# Substitutions in a minibinder against a BamE domain protein

The target is an outer membrane protein assembly factor BamE domain-containing protein from Planctomycetota.

Target sequence: MSQIKNLLLLCCLLLFTGCGNPITKDNYSEIKTGMTIDEVESILGTGTEQASSDASFGGISIDMKSMVWQDEEKIISITFSHDKVQSKSQIGL

Starting binder sequence: SLRRASFAALDRKHAVLMDRVNDILKGTDSQKLKDEVYDAAKKVYNFEYRIVENTLKAPSPASLRMASLIIDNINDVFLDPVALAV

Structure prediction before any mutation:
């Protein structure tokens, strides 16, 4: 078996170990209004839910969730309405 | 203390929200709708309370400012469906 196959396997392993912190300005810029929670987490990684609430009145439903991604001083906060991005904010990117 | 100041600020914002909610609710005679809106406002307050609590686990000038901005946005957004229901 040639050394080329072993080198390719090592390069693939290095690519996986070379994945950086997903809390970046470029990744934040990819987040758009209307994205689902799953789509956001595919970009930013697993977030932490800060709070969630649902309420209704007069036949109107309100469903809110706040999630945060943090790496040291870098903070991304996203508010979801009915599990879709309503607004996004960042500090430190 | 930072905790006391943070929750005092939340309470002031909630008082402003409730003044605006009460003004909108003058447009209806439905006590059932008023009671439902008041219950929803309590849930909004509890949601914001948890945001402040979680911010205080690792507070910074930036994270405290972000929490304040998020709370203002939530309160403004809440008023739209209240006005629609009336």
């Amino acid at each position: 078996m040639s050394q080329i196959k072993n080198l390719l396997l090592l390069c693939c392993l290095l690519l996986f170990t070379g994945c950086g912190n997903p809390i970046t300005k470029d990744n934040y810029s990819e987040i758009k209004t209307g994205m689902t929670i799953d789509e956001v987490e595919s970009i930013l990684g697993t977030g932490t839910e800060q709070a969630s609430s649902d309420a209704s009145f007069g036949g109107i439903s309100i469903d809110m969730k706040s999630m945060v991604w943090q790496d040291e001083e870098k903070i991304i906060s996203i508010t979801f309405s009915h599990d879709k991005v309503q607004s996004k904010s960042q500090i430190g990117l | 203390s930072l905790r006391r100041a943070s929750f005092a600020a939340l309470d002031r914002k909630h008082a402003v929200l409730m003044d605006r909610v009460n003004d909108i609710l003058k447009g209806t005679d439905s006590q059932k709708l008023k009671d439902e809106v008041y219950d929803a406002a309590k849930k909004v307050y509890n949601f914001e309370y948890r945001i402040v609590e979680n911010t205080l686990k690792a507070p910074s000038p930036a994270s405290l400012r972000m929490a304040s901005l998020i709370i203002d946005n939530i309160n403004d957004v809440f008023l739209d469906p209240v006005a629609l229901a009336v």

Every structure and binding outcome here comes from computational prediction, and none has been measured in an experiment.

1. With V37F, predicted binding to the target drops. The binder's V37, in helix 2, rests against F57 on a target strand. Phenylalanine keeps that contact, but the binder's L33, a turn away, loses its own contact with F57. The larger ring probably crowds a neighbor that shares the same target side chain. The starting design remains the parent sequence, the best design so far and the one on which the next substitution is made.

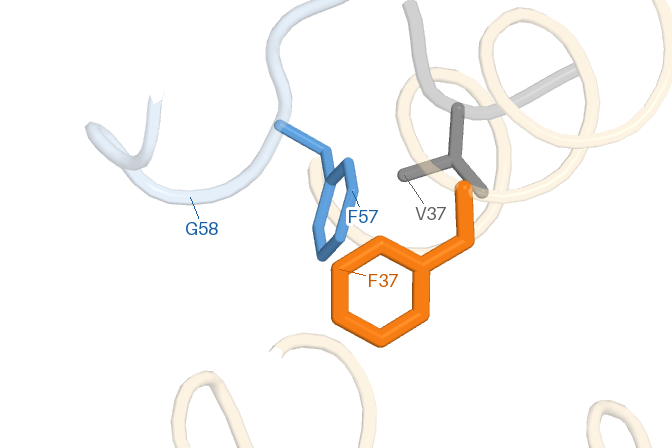
V37F beside target F57 and G58, with the old side chain in gray, the new one in orange and target residues in blue. Dashes in these pictures mark polar contacts in a single prediction; the discussion ignores those that don't recur across predictions.

2. Carrying V77I, the binder is predicted to bind the target far more readily. Valine at this helix 3 position only grazes target Q86, whereas isoleucine settles against both Q86 and T79. Isoleucine keeps valine's branched shape and adds one carbon, which plausibly closes a gap over the target's strands. Even polar residues such as threonine and glutamine offer carbon surfaces for this kind of packing. V77I joins the parent sequence.

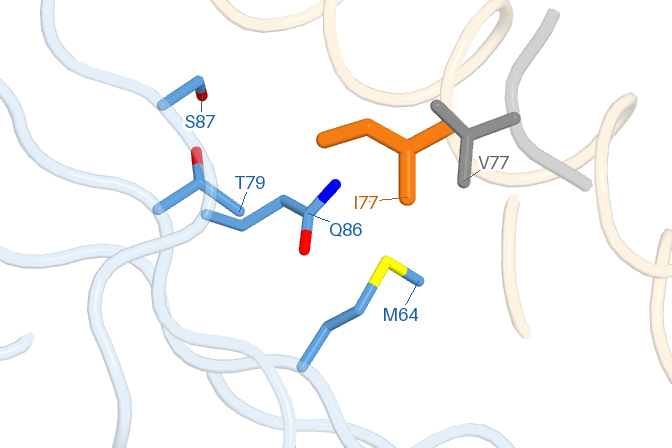
V77I with target M64, T79, Q86 and S87.

3. The M66T form of the binder is expected to grip the target far less tightly than the parent sequence. From helix 3, the binder's M66 spreads across target strand residues I75, S77, S89, Q90 and I91. Threonine reaches only S89, and the binder's L69 also comes away from target I91. A short, branched side chain seems a poor replacement for one that can bend along this surface. M66 stays.

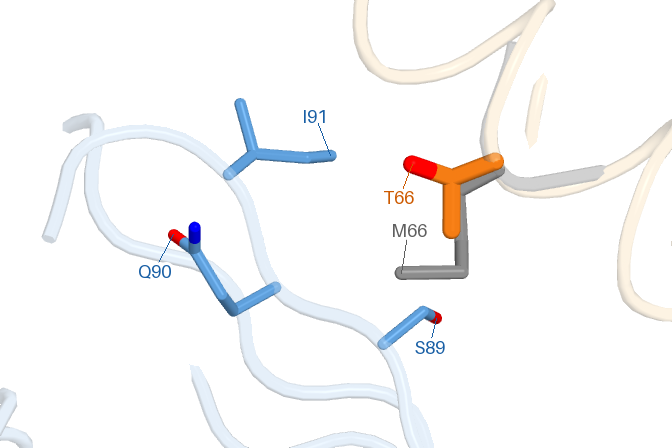
M66T near target S89, Q90 and I91, with the old binder laid onto the new pose.

4. With M66I, the modelled complex seems much more loosely bound. Isoleucine touches the same target residues as methionine, and the binder's P81 even gains a contact with target I60, so the contacts alone do not explain the loss. Like threonine, isoleucine is beta-branched, meaning that it forks right beside the backbone. That shape may fit awkwardly here, however hydrophobic the side chain. The substitution is dropped.

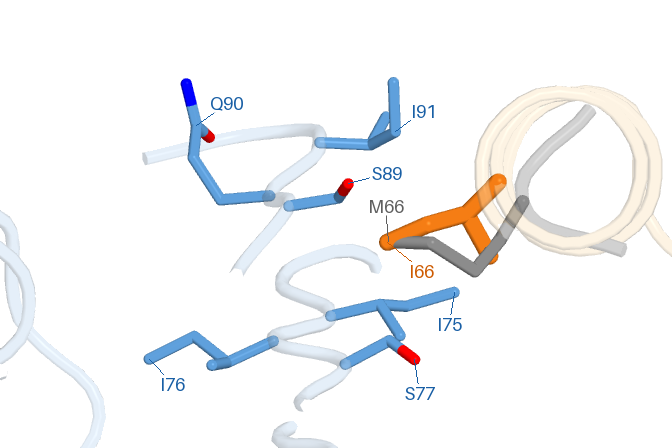
M66I with target I75, S77, S89, Q90 and I91.

5. A40V sharply impairs predicted binding. The binder's A40, in helix 2, lies against target F57, and valine extends to target I62 as well. Elsewhere, binder A85 gains target I60, but binder E36 loses its hydrogen bond to the target's G58 backbone, and binder F47 and I51 part from target S66 and Q50, respectively. Such scattered changes suggest that extra bulk in a tight spot shifts the helix. The parent sequence keeps alanine.

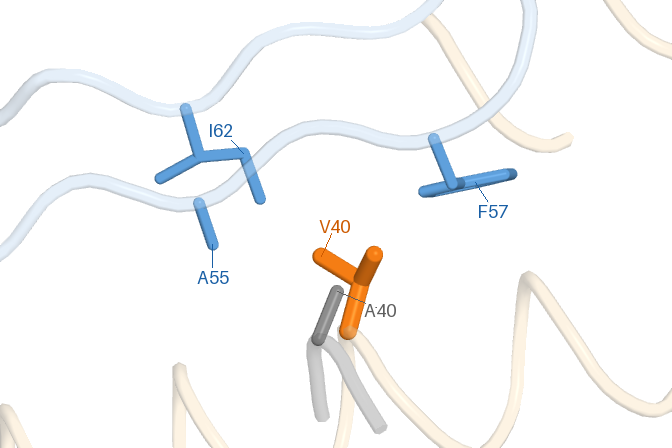
A40V beside target A55, F57 and I62.

6. After M66A, the binder shows a loss in predicted affinity relative to the parent sequence. Of methionine's target partners, alanine retains only I75, while binder P81 picks up target I60. The penalty is nevertheless milder than with threonine or isoleucine. A reasonable inference is that missing packing costs less here than a beta-branched side chain, which is also less comfortable in a helix than alanine. M66 is retained.

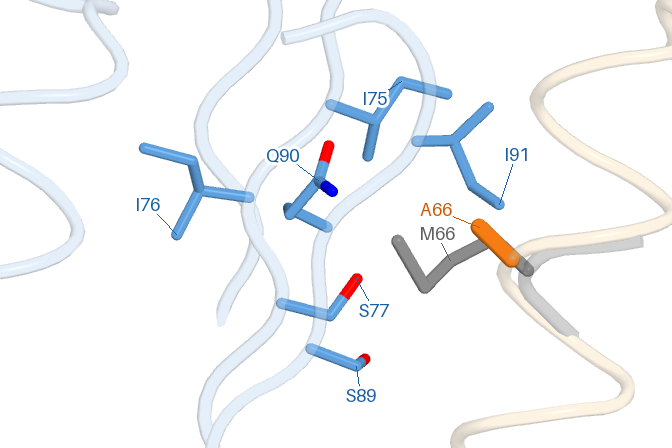
M66A with target I75, S77, S89, Q90 and I91.

7. Given F78L, computed binding falls steeply. The binder's F78, in helix 3, meets target F57 and I62, while leucine meets only F57. Both side chains are hydrophobic, but leucine is smaller and lacks a flat aromatic face. The ring probably fills the space beside target F57 better, and it remains in the parent sequence.

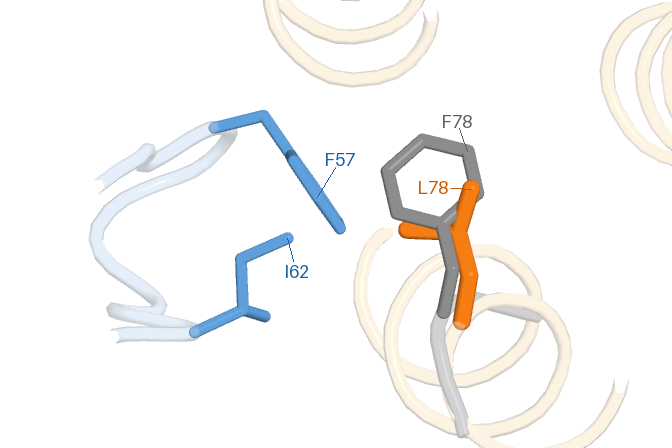
F78L next to target F57 and I62.

8. Bearing E36F, the binder is expected to bind far less readily. In the parent sequence, E36 of helix 2 lies along target F57 and hydrogen-bonds to the backbone of G58 in a target loop. The variant cannot be placed reliably on the target, so its contacts are unknown. A phenylalanine side chain cannot make that hydrogen bond, which may be part of the problem. E36 stays.

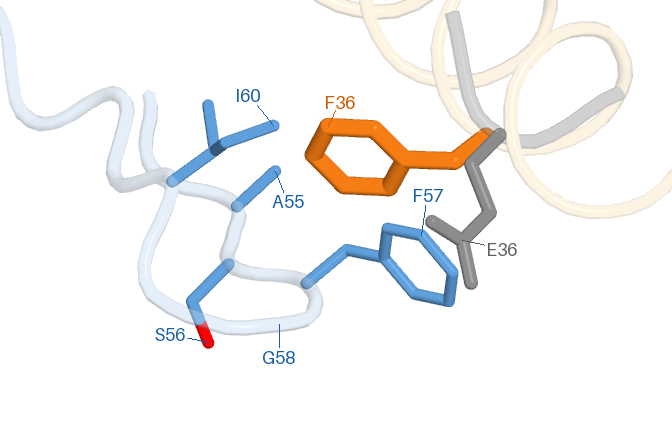
E36F with target A55, S56, F57, G58 and I60.

9. The P81I form is predicted to hold the target much less tightly. The binder's P81, in helix 3, contacts target F57 and I62, and isoleucine keeps both while adding I60. Nothing in these contacts accounts for the decline. Proline often bends a helix, so it may shape this stretch in a way that suits the target. The parent sequence is unchanged.

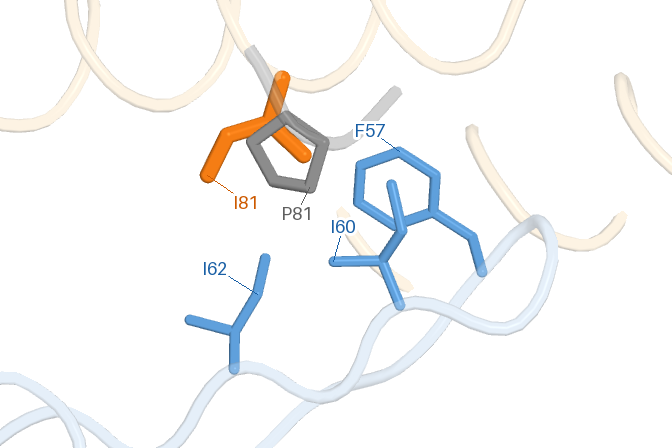
P81I beside target F57, I60 and I62.

10. With L33Y, the predicted complex appears more loosely bound. Leucine at this helix 2 position touches target F57, and tyrosine also reaches target G58. Meanwhile, binder I51 loses target Q50 and binder L84 loses target I60. Accommodating the longer, more polar ring may disturb how the binder sits, outweighing the local gain. L33 is kept.

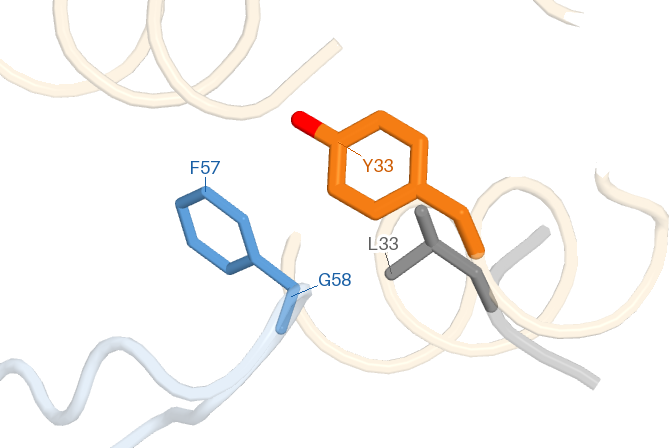
L33Y near target F57 and G58.

11. L69D leaves predicted binding about where it was. The binder's L69, in helix 3, leans on target I91, whereas the short, charged aspartate finds no lasting partner. Binder N54 and A62 gain contacts with target Q50 and I91, respectively, while binder M66 and I70 lose theirs with target I75 and S77. These changes may offset one another, or the leucine may contribute little. With no clear advantage, the substitution is not carried forward.

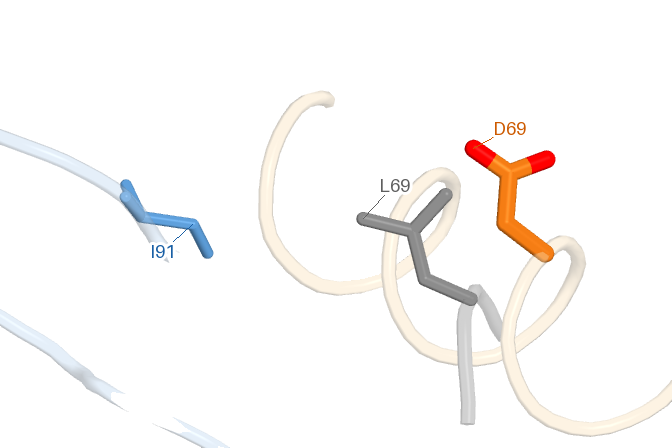
L69D beside target I91.

12. After F47Y, the binder shows a large loss in computed affinity. F47, in the binder's helix 2, covers target strand residues A51, S52, S53, M64, K65 and S66. Tyrosine adds hydrogen bonds to the backbone and side chain of target S66 but gives up K65. Binder I51 also loses target Q50, while binder P81 gains target I60. A hydroxyl needs room and must shed water to enter an interface, and the new bonds may not repay those costs. The substitution is discarded.

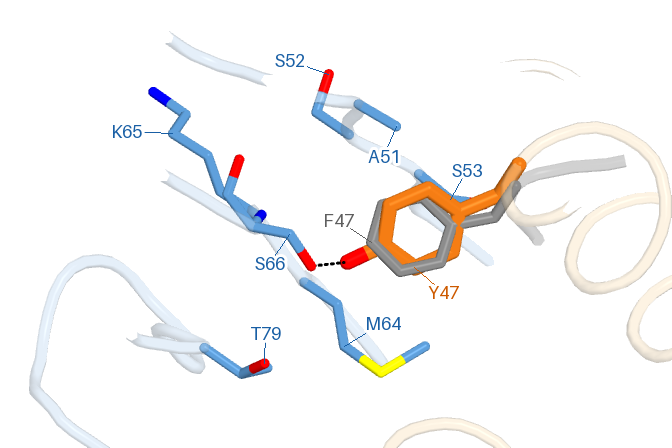
F47Y with target A51, S52, S53, M64, K65 and S66.

13. Predicted binding declines with R65P. Both arginine and proline at this helix 3 position touch target I91, and binder A62 gains target I75, so the contacts offer no clear cause. Proline lacks the backbone NH used in helical hydrogen bonding, and it may strain the helix directly beside the binder's M66. The parent sequence keeps R65.

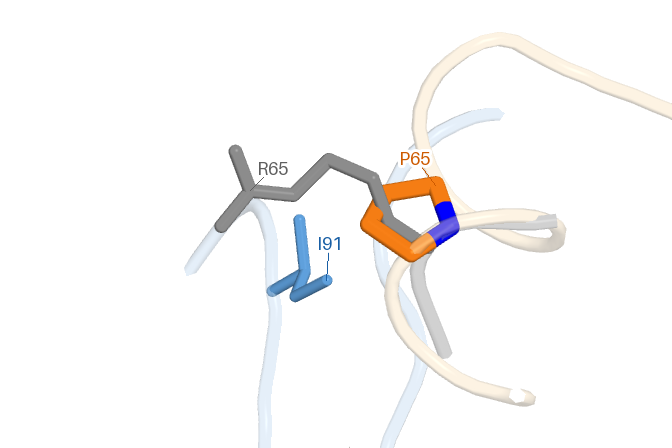
R65P next to target I91.

14. Carrying P81M, the binder is modelled as binding less readily. Methionine touches target F57 and I62 just as proline does, leaving the loss unexplained by contacts. The penalty is smaller than with isoleucine, perhaps because a flexible chain adapts more easily. Both results fit the idea that proline's compact ring or backbone geometry matters in this part of helix 3. P81 stays.

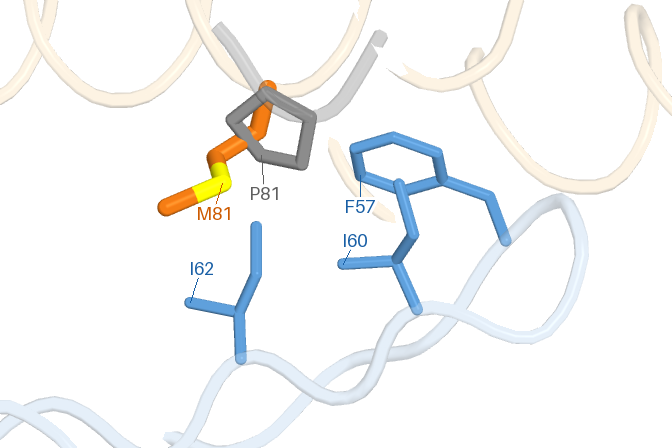
P81M beside target F57, I60 and I62.

15. The M66V form is expected to grip the target far less tightly. Valine keeps target I75 and I91 but loses S77, S89 and Q90, while binder P81 gains target I60. Threonine, isoleucine and valine all fare far worse than methionine, and alanine suffers less. This strengthens the inference that binder position 66 benefits from reach and is especially intolerant of beta-branching. The parent sequence retains methionine.

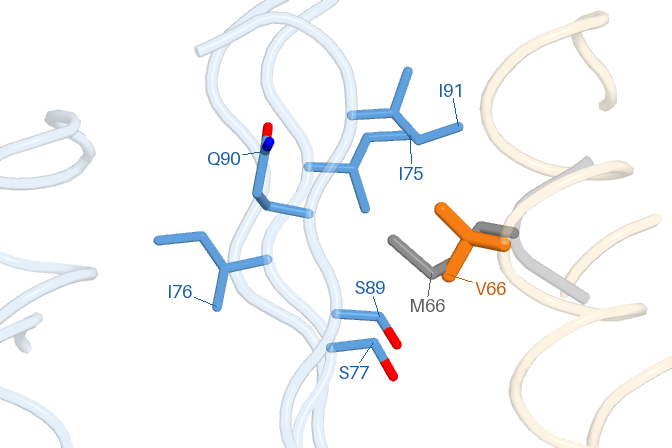
M66V with target I75, S77, S89, Q90 and I91.

16. With F47M, the modelled complex seems more tightly bound. Methionine covers the same target residues as phenylalanine, A51 to S53 and M64 to S66. Binder K43 gains a backbone hydrogen bond to target S53, although binder I51 loses target Q50. A slimmer, flexible side chain may let helix 2 settle against the strands better than either phenylalanine or tyrosine does. F47M joins V77I in the parent sequence.

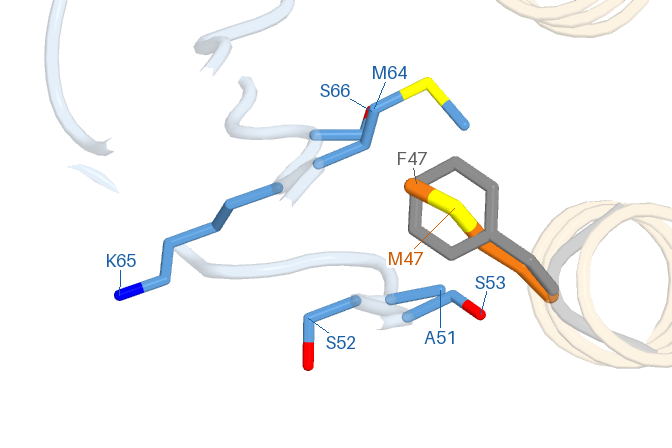
F47M with target A51, S52, S53, M64, K65 and S66.

17. I70H weakens predicted binding relative to the updated parent sequence. The binder's I70, in helix 3, rests on target S77. Histidine keeps that contact, touches target S66 and hydrogen-bonds to target S66 and T79, while binder L69 loses target S89. As in round 12, new hydrogen bonds accompany a poorer outcome, possibly because burying a polar ring costs more than they return. I70 is kept.

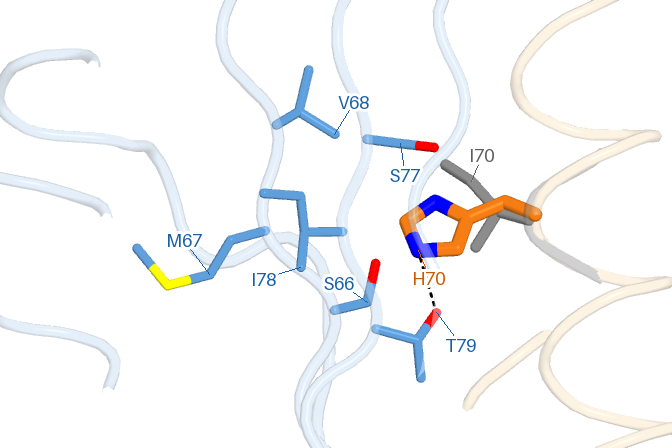
I70H near target S66, V68, S77 and T79.

The best design overall is F47M/V77I, which is predicted to bind far better than the starting design and has a confidently modelled interface.

Final binder sequence: SLRRASFAALDRKHAVLMDRVNDILKGTDSQKLKDEVYDAAKKVYNMEYRIVENTLKAPSPASLRMASLIIDNINDIFLDPVALAV

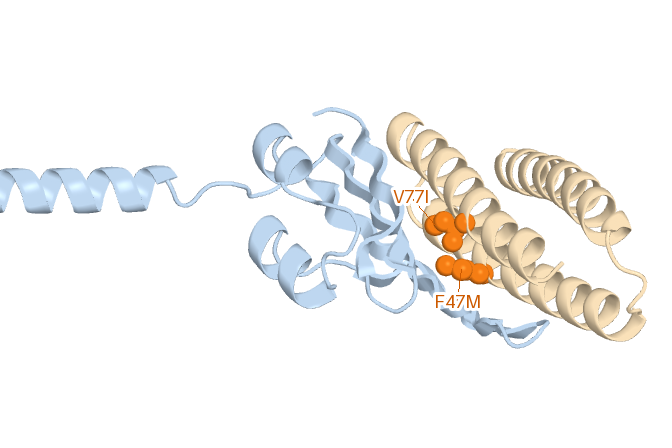
The whole final complex, with the target in pale blue, the binder in pale orange and the F47M/V77I side chains as orange spheres.

For this target, the predictions favor closely fitted, mostly nonpolar side chains on binder helices 2 and 3. Over the target's strands, they favor methionine at binder position 47, against target A51 to S53 and M64 to S66, and at binder position 66, against target I75, S77 and S89 to I91. Isoleucine suits binder position 77, where it reaches target T79 and Q86, and is preferred to histidine at position 70. Binder position 69 seems more forgiving, since it tolerates aspartate.

Around target F57, the predictions favor keeping the binder's existing cluster: modest aliphatic side chains at L33 and V37, a small one at A40, an aromatic ring at F78, proline at position 81, and E36 with its hydrogen bond to the target's G58 backbone.

The changes to avoid in the binder are added bulk at positions 33, 37 and 40, phenylalanine at 36, shortening or beta-branching at 66, proline at 65, and polar rings at 47 and 70. Although the target's strands offer many hydroxyl groups, the predictions at those last two positions favor a good nonpolar fit over extra side-chain hydrogen bonds.